Side-chain swaps in an antibody Fv against ribosomal protein uS10

The target was small ribosomal subunit protein uS10: MAFVTKLTFQSGDKAVLDRVVDDLKQFVERKGAECRGPHSDQPKQVSVPQYRTLQPGDQFSSWSYPVYTRRLEIHGADQIAREVGLKEFPDSVHLEIEVEQKKPLGHRR

The starting Fv, with each chain numbered sequentially, was: VH: QVQLVQSGAEVKKPGASVKVSCKASGYTFTDHWMNWVRQAPRQGLEWMGMIKPKSGTTRYAQKFKDRVTMTRDTSTSTVYMELSSLRSEDTAVYYCARTMNELFDKSGFDYWGQGTLVTVSS VL: DIVMTQTPLSLSVTPGQPASISCRSSESLLSRNRLKSLYWYLHKPGQPPQLLIYLAKLIESGVPDRFSGSGSGTDFTLKISRVEAEDVGVYYCMQGLQYPYTFGGGTKVEIK

Here is the predicted structure of the unmutated complex.
């Protein structure tokens, strides 16, 4: 069986994000899997309101901060995907995972 | 290859305790949580709880919390499930089942023991 | 607790014909990482349960590719494209999102 694991990492902390992604890429490649990326999306600006309650005379203000996105694809056997599953990531990094399973033509058990 | 071998069948009276063992081989014992699942006659599967062999940390289903104890011995790669204050409703086949480790998946059970029949009768 | 509801309770299938089993959860099974925490097991007579499908759609090693899983949110399906005699048994879905892990009530599959 062949697996494609698509990882999407997001964080407001660019330095932590890039370290996490680079460390994972090195880990996966050291284990013999093909790792494509990282691919960067354009940073998104996210606004957060400062007040929770409106009162007479209040003004809304907000902070805007960038959210960075990095994408990896891991191509390899199920064994590598299991090893990646043992890794821990910082709380500041949001990770979304999509796994696709491909049937090799003419494969043997 | 991965193998989970459980202790043999037991017959117990109500009020007694039973301790079922599950010996693991063919993998790094401390890398995978071990679960206990039972099936009473004509019933479905029921998760009882799990143990992390590395730390001994346990999590029990609320239904069994006051009566179940799970332990492990890392030197023999064996987990134990002890169920106390047995009732006739506890008559079931008890399985150990290993949690697979797949990209933050700590929930699926990829290998199961052969099962241990525990019969509780007066 | 998340309640898992399977339908049908039993199927009687002519060999070589398809079968489909539904599993519905009382809450969404989508994890924070957007993984679908849904598992399918087959419990054959005289054997322990075996994992067929994990994360709703991934086929476990050694499981024939005539098995497939699909679904999202609260609604999941196991399909067997061509039922064989070795597929006889009781099929269970399980959610692994929240403790306690809970199983569906089972679907007994028989050959006609």

All structures and binding effects described here were computed, and none were measured.

The first variant changed Y to E at light position 54, and its predicted hold on the target was far looser than that of the starting design. This framework tyrosine had hydrogen-bonded to target D78. Glutamate would put a negative charge beside that aspartate, so repulsion was a plausible cause, though the variant could not be placed reliably on the target. The starting design remained the template, meaning the best design so far and the basis for the next variant.

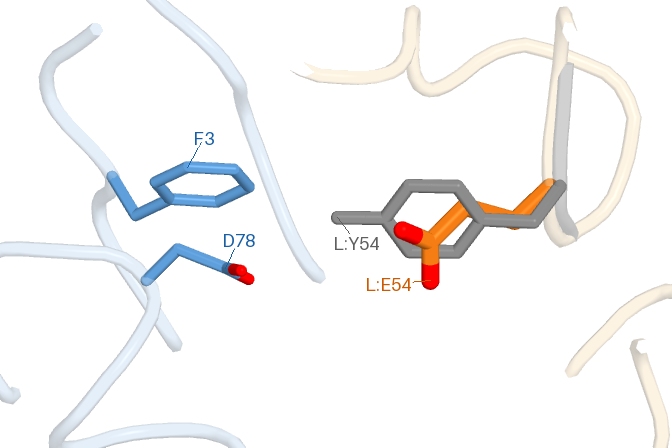
Y to E at light position 54, overlaid on the template's pose near target F3 and D78, with the old side chain gray, the new one orange and target residues blue. Throughout, dashed lines are the polar contacts of just the one model drawn; the text counts only contacts that most of the models share.

For N to D at heavy position 101 together with L to I at light position 35, predicted binding worsened sharply. In the template, heavy N101 had rested against target L86, and light L35 against target I97. No trustworthy pose emerged for the variant. A charge beside leucine or a differently branched side chain against isoleucine could each have been costly, and neither swap was kept.

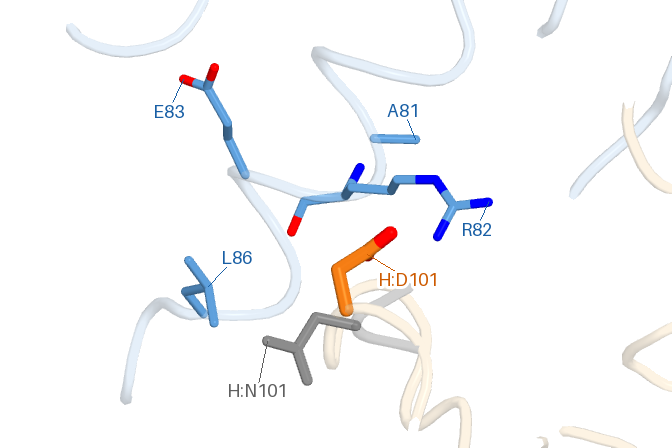
N to D at heavy position 101, overlaid on the template's pose near target A81, R82, E83 and L86.

When the binder took on E to F at heavy position 102 and D to L at heavy position 105, the result was a large improvement in predicted binding. Heavy E102 had formed a salt bridge with target R82, but had also sat near the like charge of target D78. The phenylalanine lay against target A81 and V99 instead. Heavy position 105 had no lasting contact before or after. Elsewhere, heavy M100 met target R82 and light L58 met target F3, while heavy R98 was no longer close to the positive charge of target R82 and heavy N101 lost target L86.

The contacts suggested that a hydrophobic ring suited this patch better than an acid, even at the price of a salt bridge, but the swaps were not tested separately. Both went into the new template.

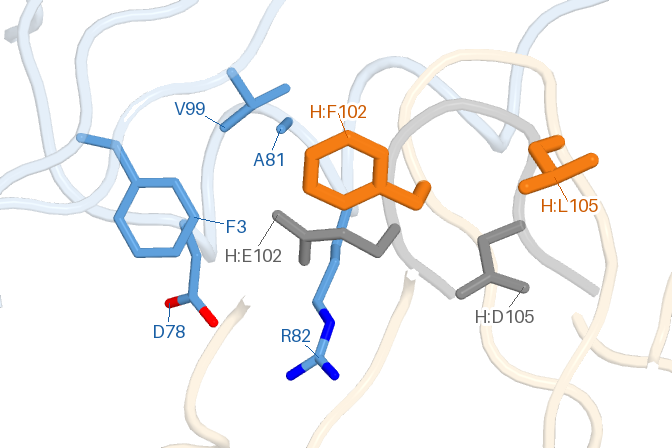
E to F at heavy position 102 and D to L at heavy position 105, with target F3, D78, A81, R82 and V99.

The next changes were F to T at heavy position 104 and R to T at light position 34, and the modelled hold was looser. Heavy F104 had touched target F89 and L95, whereas threonine reached only F89. Light position 34 traded its contact with target E96 for a hydrogen bond to the backbone of target I97, and light D65 lost touch with target K103. The small threonine may have underfilled the phenylalanine's hydrophobic site, although the light swap could also have contributed. The template stayed as it was.

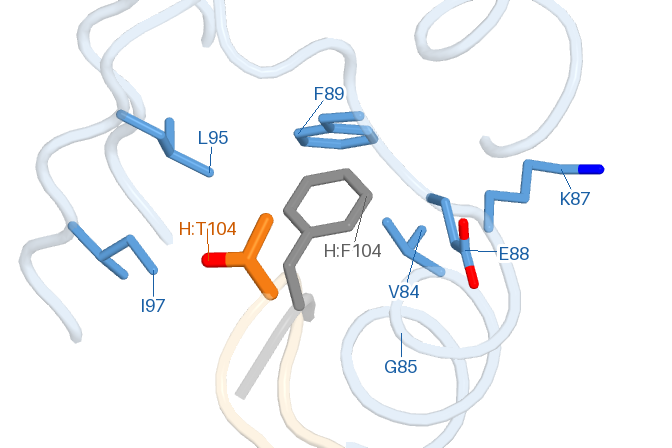
F to T at heavy position 104, among target residues including V84, F89, L95 and I97.

With N to D at light position 33 and E to L at light position 60, computed binding became far worse. Light N33 had hydrogen-bonded to the backbone of target L95, and had both touched target I97 and paired with its backbone. Light E60 had made a salt bridge with target R82, despite lying near target D78. The variant gave no dependable pose to inspect. Aspartate lacks asparagine's side-chain hydrogen-bond donor and leucine cannot form a salt bridge, so either loss might have mattered. Both swaps were dropped.

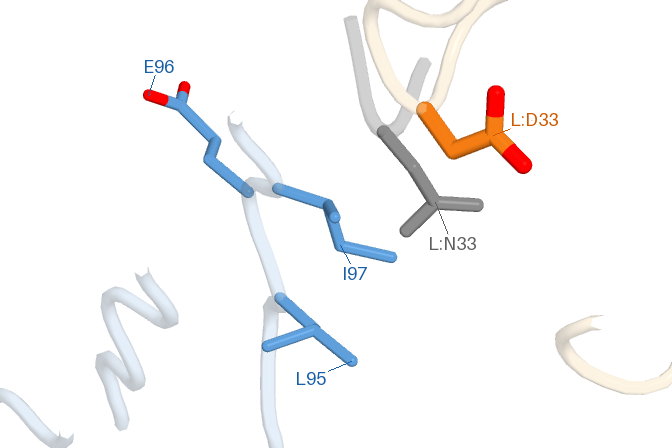
N to D at light position 33, overlaid on the template's pose beside target L95, E96 and I97.

Giving the binder N to V at light position 33 alone brought an improvement in predicted binding. Valine gave up the hydrogen bond to target L95, but nestled against both L95 and I97 and preserved the backbone pairing with I97. Salt bridges also appeared from light R32 to target D91 and from light R34 to target E96, while heavy F102 lost target V99. The asparagine's hydrogen bond was apparently dispensable when a side chain could cover the strand's hydrophobic residues. This variant became the template.

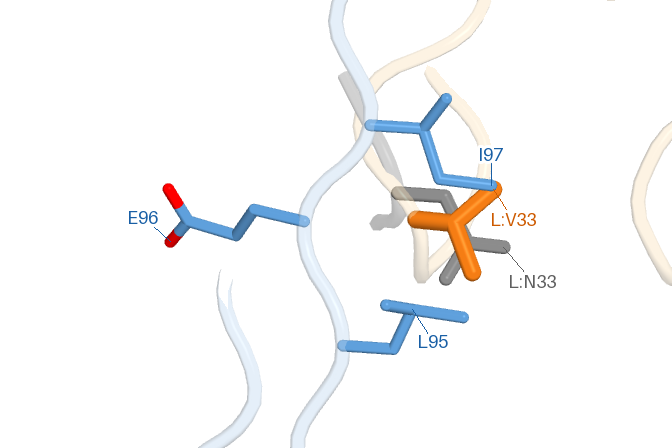
N to V at light position 33, with target L95, E96 and I97.

Next came L to I at heavy position 103, which loosened the predicted hold. The leucine had sat among target T5, A81, V84, I97 and V99, with a backbone hydrogen bond to A81. Isoleucine retained most of this, exchanged target V99 for L7 and added a backbone bond to target G85. However, heavy F104 lost target L24, and the salt bridges of light R32 and R34 disappeared. Branching closer to the backbone may have shifted how the loops sat, offsetting the local gains. The template kept leucine.

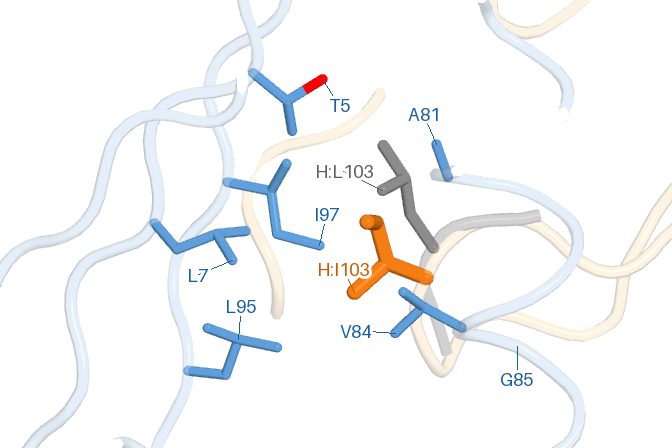
L to I at heavy position 103, with target T5, L7, A81, V84, G85, L95 and I97.

For L to Y at heavy position 105, modelled binding worsened. Leucine had only grazed target G85, and tyrosine found no consistent partner, so the direct contacts explained little. Heavy L103 lost target T5 and I97, which hinted at an indirect disturbance of the loop, although other contacts appeared, including heavy F104 with target L86. The swap was not carried forward.

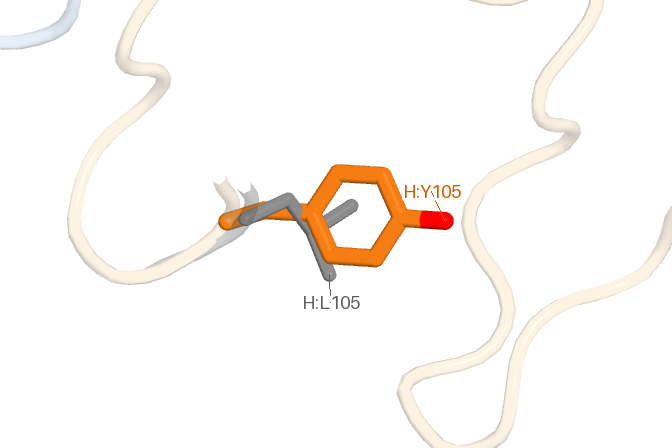
L to Y at heavy position 105, with no target residue near enough to be drawn.

When the binder received K to T at heavy position 106 and K to L at light position 57, the result was a large loss of predicted binding. Both lysines had hydrogen-bonded to the target's backbone, heavy K106 at G85 and light K57 at V99. The threonine merely brushed target L86, and the leucine scarcely reached target Q101. Heavy D31, F102 and L103 also lost contact with target L86, F3 and T5, respectively. Losing polar anchors on both chains probably hurt, though their shares could not be separated. The template was unchanged.

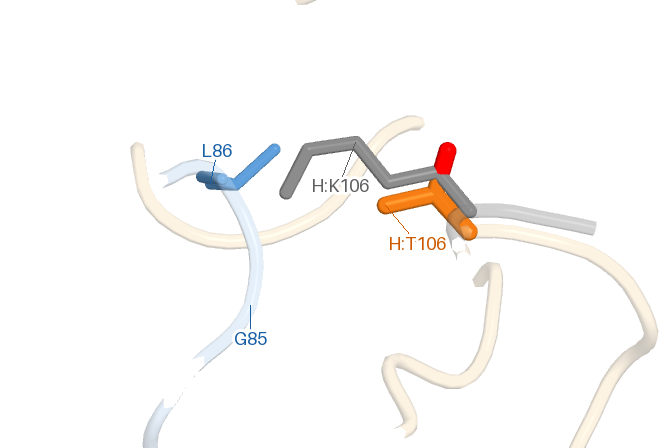
K to T at heavy position 106, with target G85 and L86.

The next swap was N to A at heavy position 101, and the computed hold was tighter. In this template the asparagine had touched target G85, while alanine lay against both G85 and L86. A small nonpolar side chain seemed to fit this end of the target helix better. Heavy K106 lost its hydrogen bond to target G85, which suggested that this bond was not essential. The alanine variant became the template.

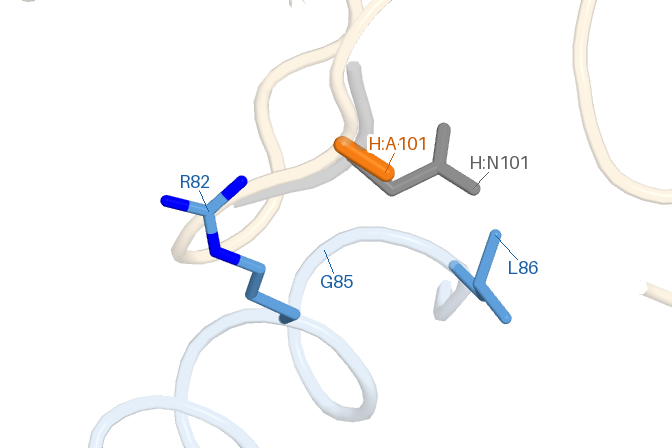
N to A at heavy position 101, with target R82, G85 and L86.

With F to W at heavy position 104, predicted binding worsened. Phenylalanine had occupied a site lined by target L24, V84, K87, F89 and L95. Tryptophan kept most of these contacts, reached target L7 and hydrogen-bonded to the backbone of target V84 and K87, while heavy L103 lost target V99. The richer contacts did not explain the decline, though the larger ring may have strained the fit. Phenylalanine stayed in the template.

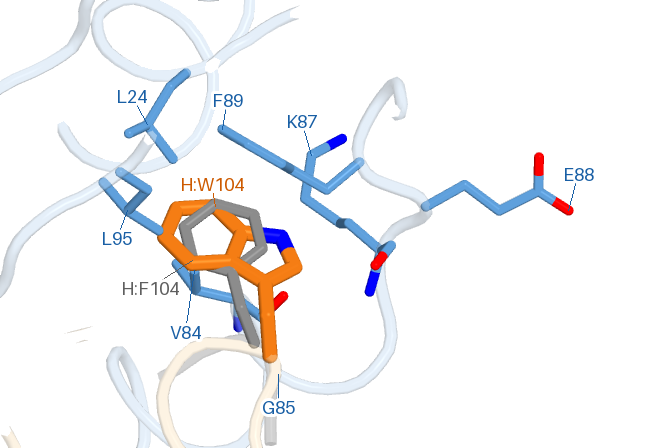
F to W at heavy position 104, among target residues including L24, V84, K87, F89 and L95.

Giving the binder F to Y at heavy position 102 resulted in a loss of modelled binding. The phenylalanine had lain against target F3 and A81, whereas tyrosine contacted A81 and R82. Light L58 also lost target F3, heavy L103 lost target V99, and the salt bridge from light K57 to target E100 broke. The added hydroxyl probably suited this hydrophobic patch poorly and redirected the ring. The swap was discarded.

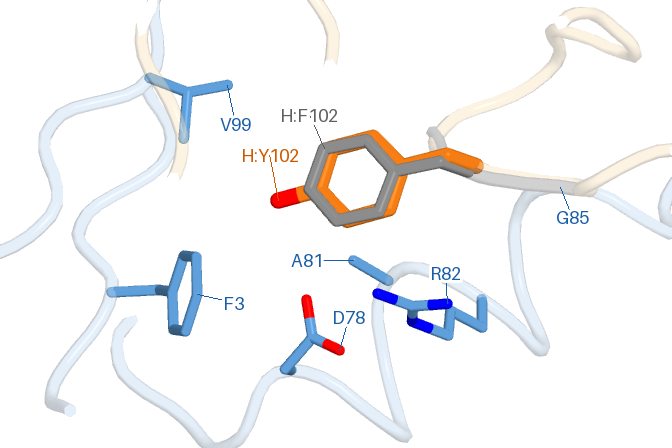
F to Y at heavy position 102, with target F3, D78, A81, R82, G85 and V99.

Another variant changed V to R at light position 33, and the predicted hold was neither appreciably tighter nor looser. Arginine touched target L95 and I97 and paired with the backbone of I97, just as valine had, although heavy L103 lost target V84. Its long aliphatic stem presumably stood in for valine, and backbone pairing requires no particular side chain. The template kept valine.

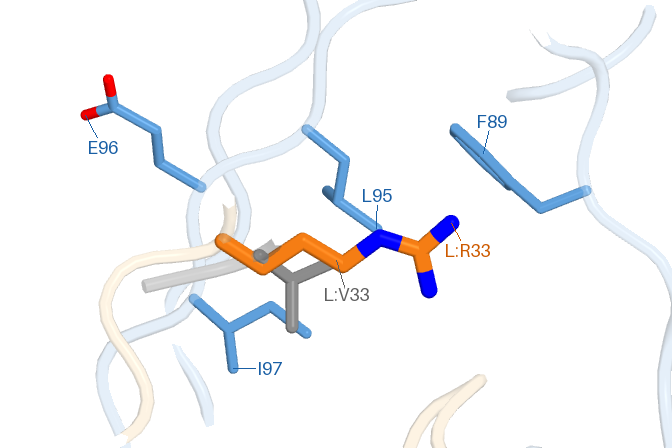
V to R at light position 33, with target F89, L95, E96 and I97.

For A to N at heavy position 101 combined with K to S at light position 57, computed binding worsened. The restored asparagine touched target G85 and L86 as alanine had, and heavy K106 regained its bond to target G85. Serine only skimmed target Q101, losing the lysine's hydrogen bond to the backbone of target V99 and its salt bridge with target E100. Those losses plausibly mattered, but asparagine had already fared worse than alanine on its own, so serine could not take all the blame. Neither swap was kept.

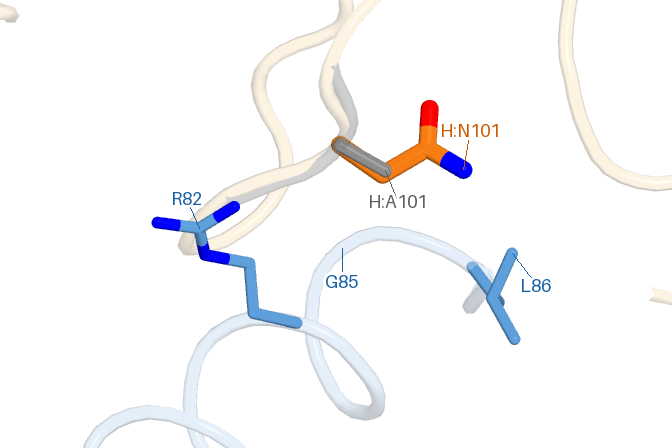
A to N at heavy position 101, with target R82, G85 and L86.

When the binder took on D to E at heavy position 110, the result was essentially no change in predicted binding. Both acids formed a salt bridge with target R82, and the bond from heavy K106 to target G85 returned without evident benefit. The extra length seemed to matter little while the charge was preserved. The template kept aspartate.

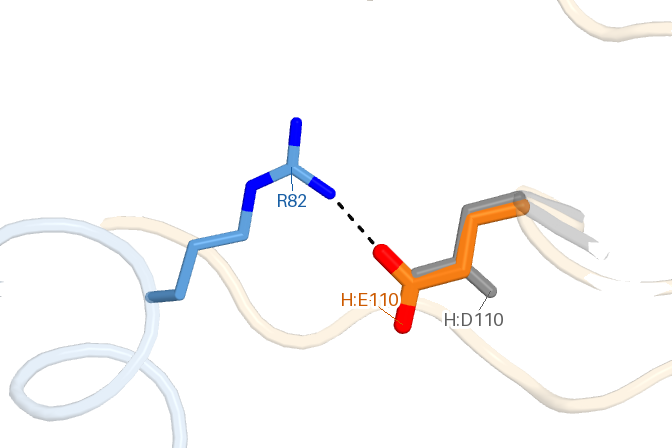
D to E at heavy position 110, with target R82.

The best design overall carried N to A at heavy position 101, E to F at heavy position 102, D to L at heavy position 105 and N to V at light position 33. Its predicted binding was far better than that of the starting design, and its interface was modelled with confidence.

Its sequence was: VH: QVQLVQSGAEVKKPGASVKVSCKASGYTFTDHWMNWVRQAPRQGLEWMGMIKPKSGTTRYAQKFKDRVTMTRDTSTSTVYMELSSLRSEDTAVYYCARTMAFLFLKSGFDYWGQGTLVTVSS VL: DIVMTQTPLSLSVTPGQPASISCRSSESLLSRVRLKSLYWYLHKPGQPPQLLIYLAKLIESGVPDRFSGSGSGTDFTLKISRVEAEDVGVYYCMQGLQYPYTFGGGTKVEIK

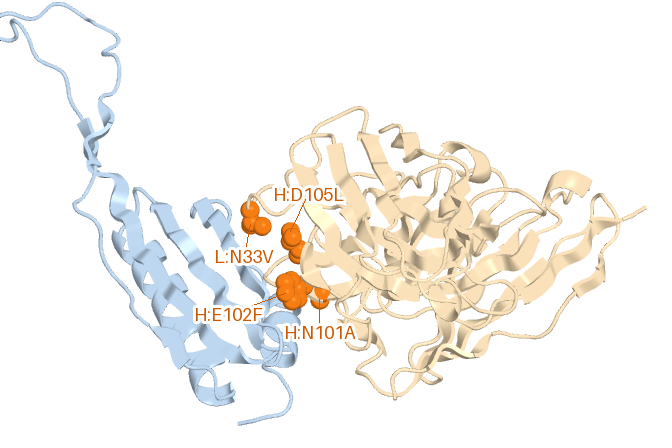
The whole final complex, with the target pale blue, the binder pale orange and the side chains that differ from the start as orange spheres.

Taken together, the predictions favored a hydrophobic heavy CDR3 fitted against the target's helix around A81 to L86 and the neighboring strands. That meant a small alanine at heavy 101, phenylalanine at heavy 102 against target F3 and A81, leucine at heavy 103 between helix and strands, and phenylalanine at heavy 104 among target L24, F89 and L95. Leucine was preferred to tyrosine at heavy 105 despite making little contact.

On the light chain, the predictions favored backbone pairing with target I97 at position 33, with valine or arginine covering target L95 and I97. The best design also retained light L35 and L58 against the target's strands, light K57 beside target V99 and E100, and acids at light 60 and heavy 110 facing target R82. Either acid served at heavy 110, while those retained light residues were never tested alone.

The predictions argued against placing an acid beside target D78 at light 54, and against even modest reshaping of the hydrophobic loop through a hydroxyl at heavy 102, altered branching at heavy 103 or a larger ring at heavy 104. Shrinking heavy 104, removing light K57 or E60, and adding aspartate at heavy 101 or light 33 also looked risky, though that evidence came only from paired swaps.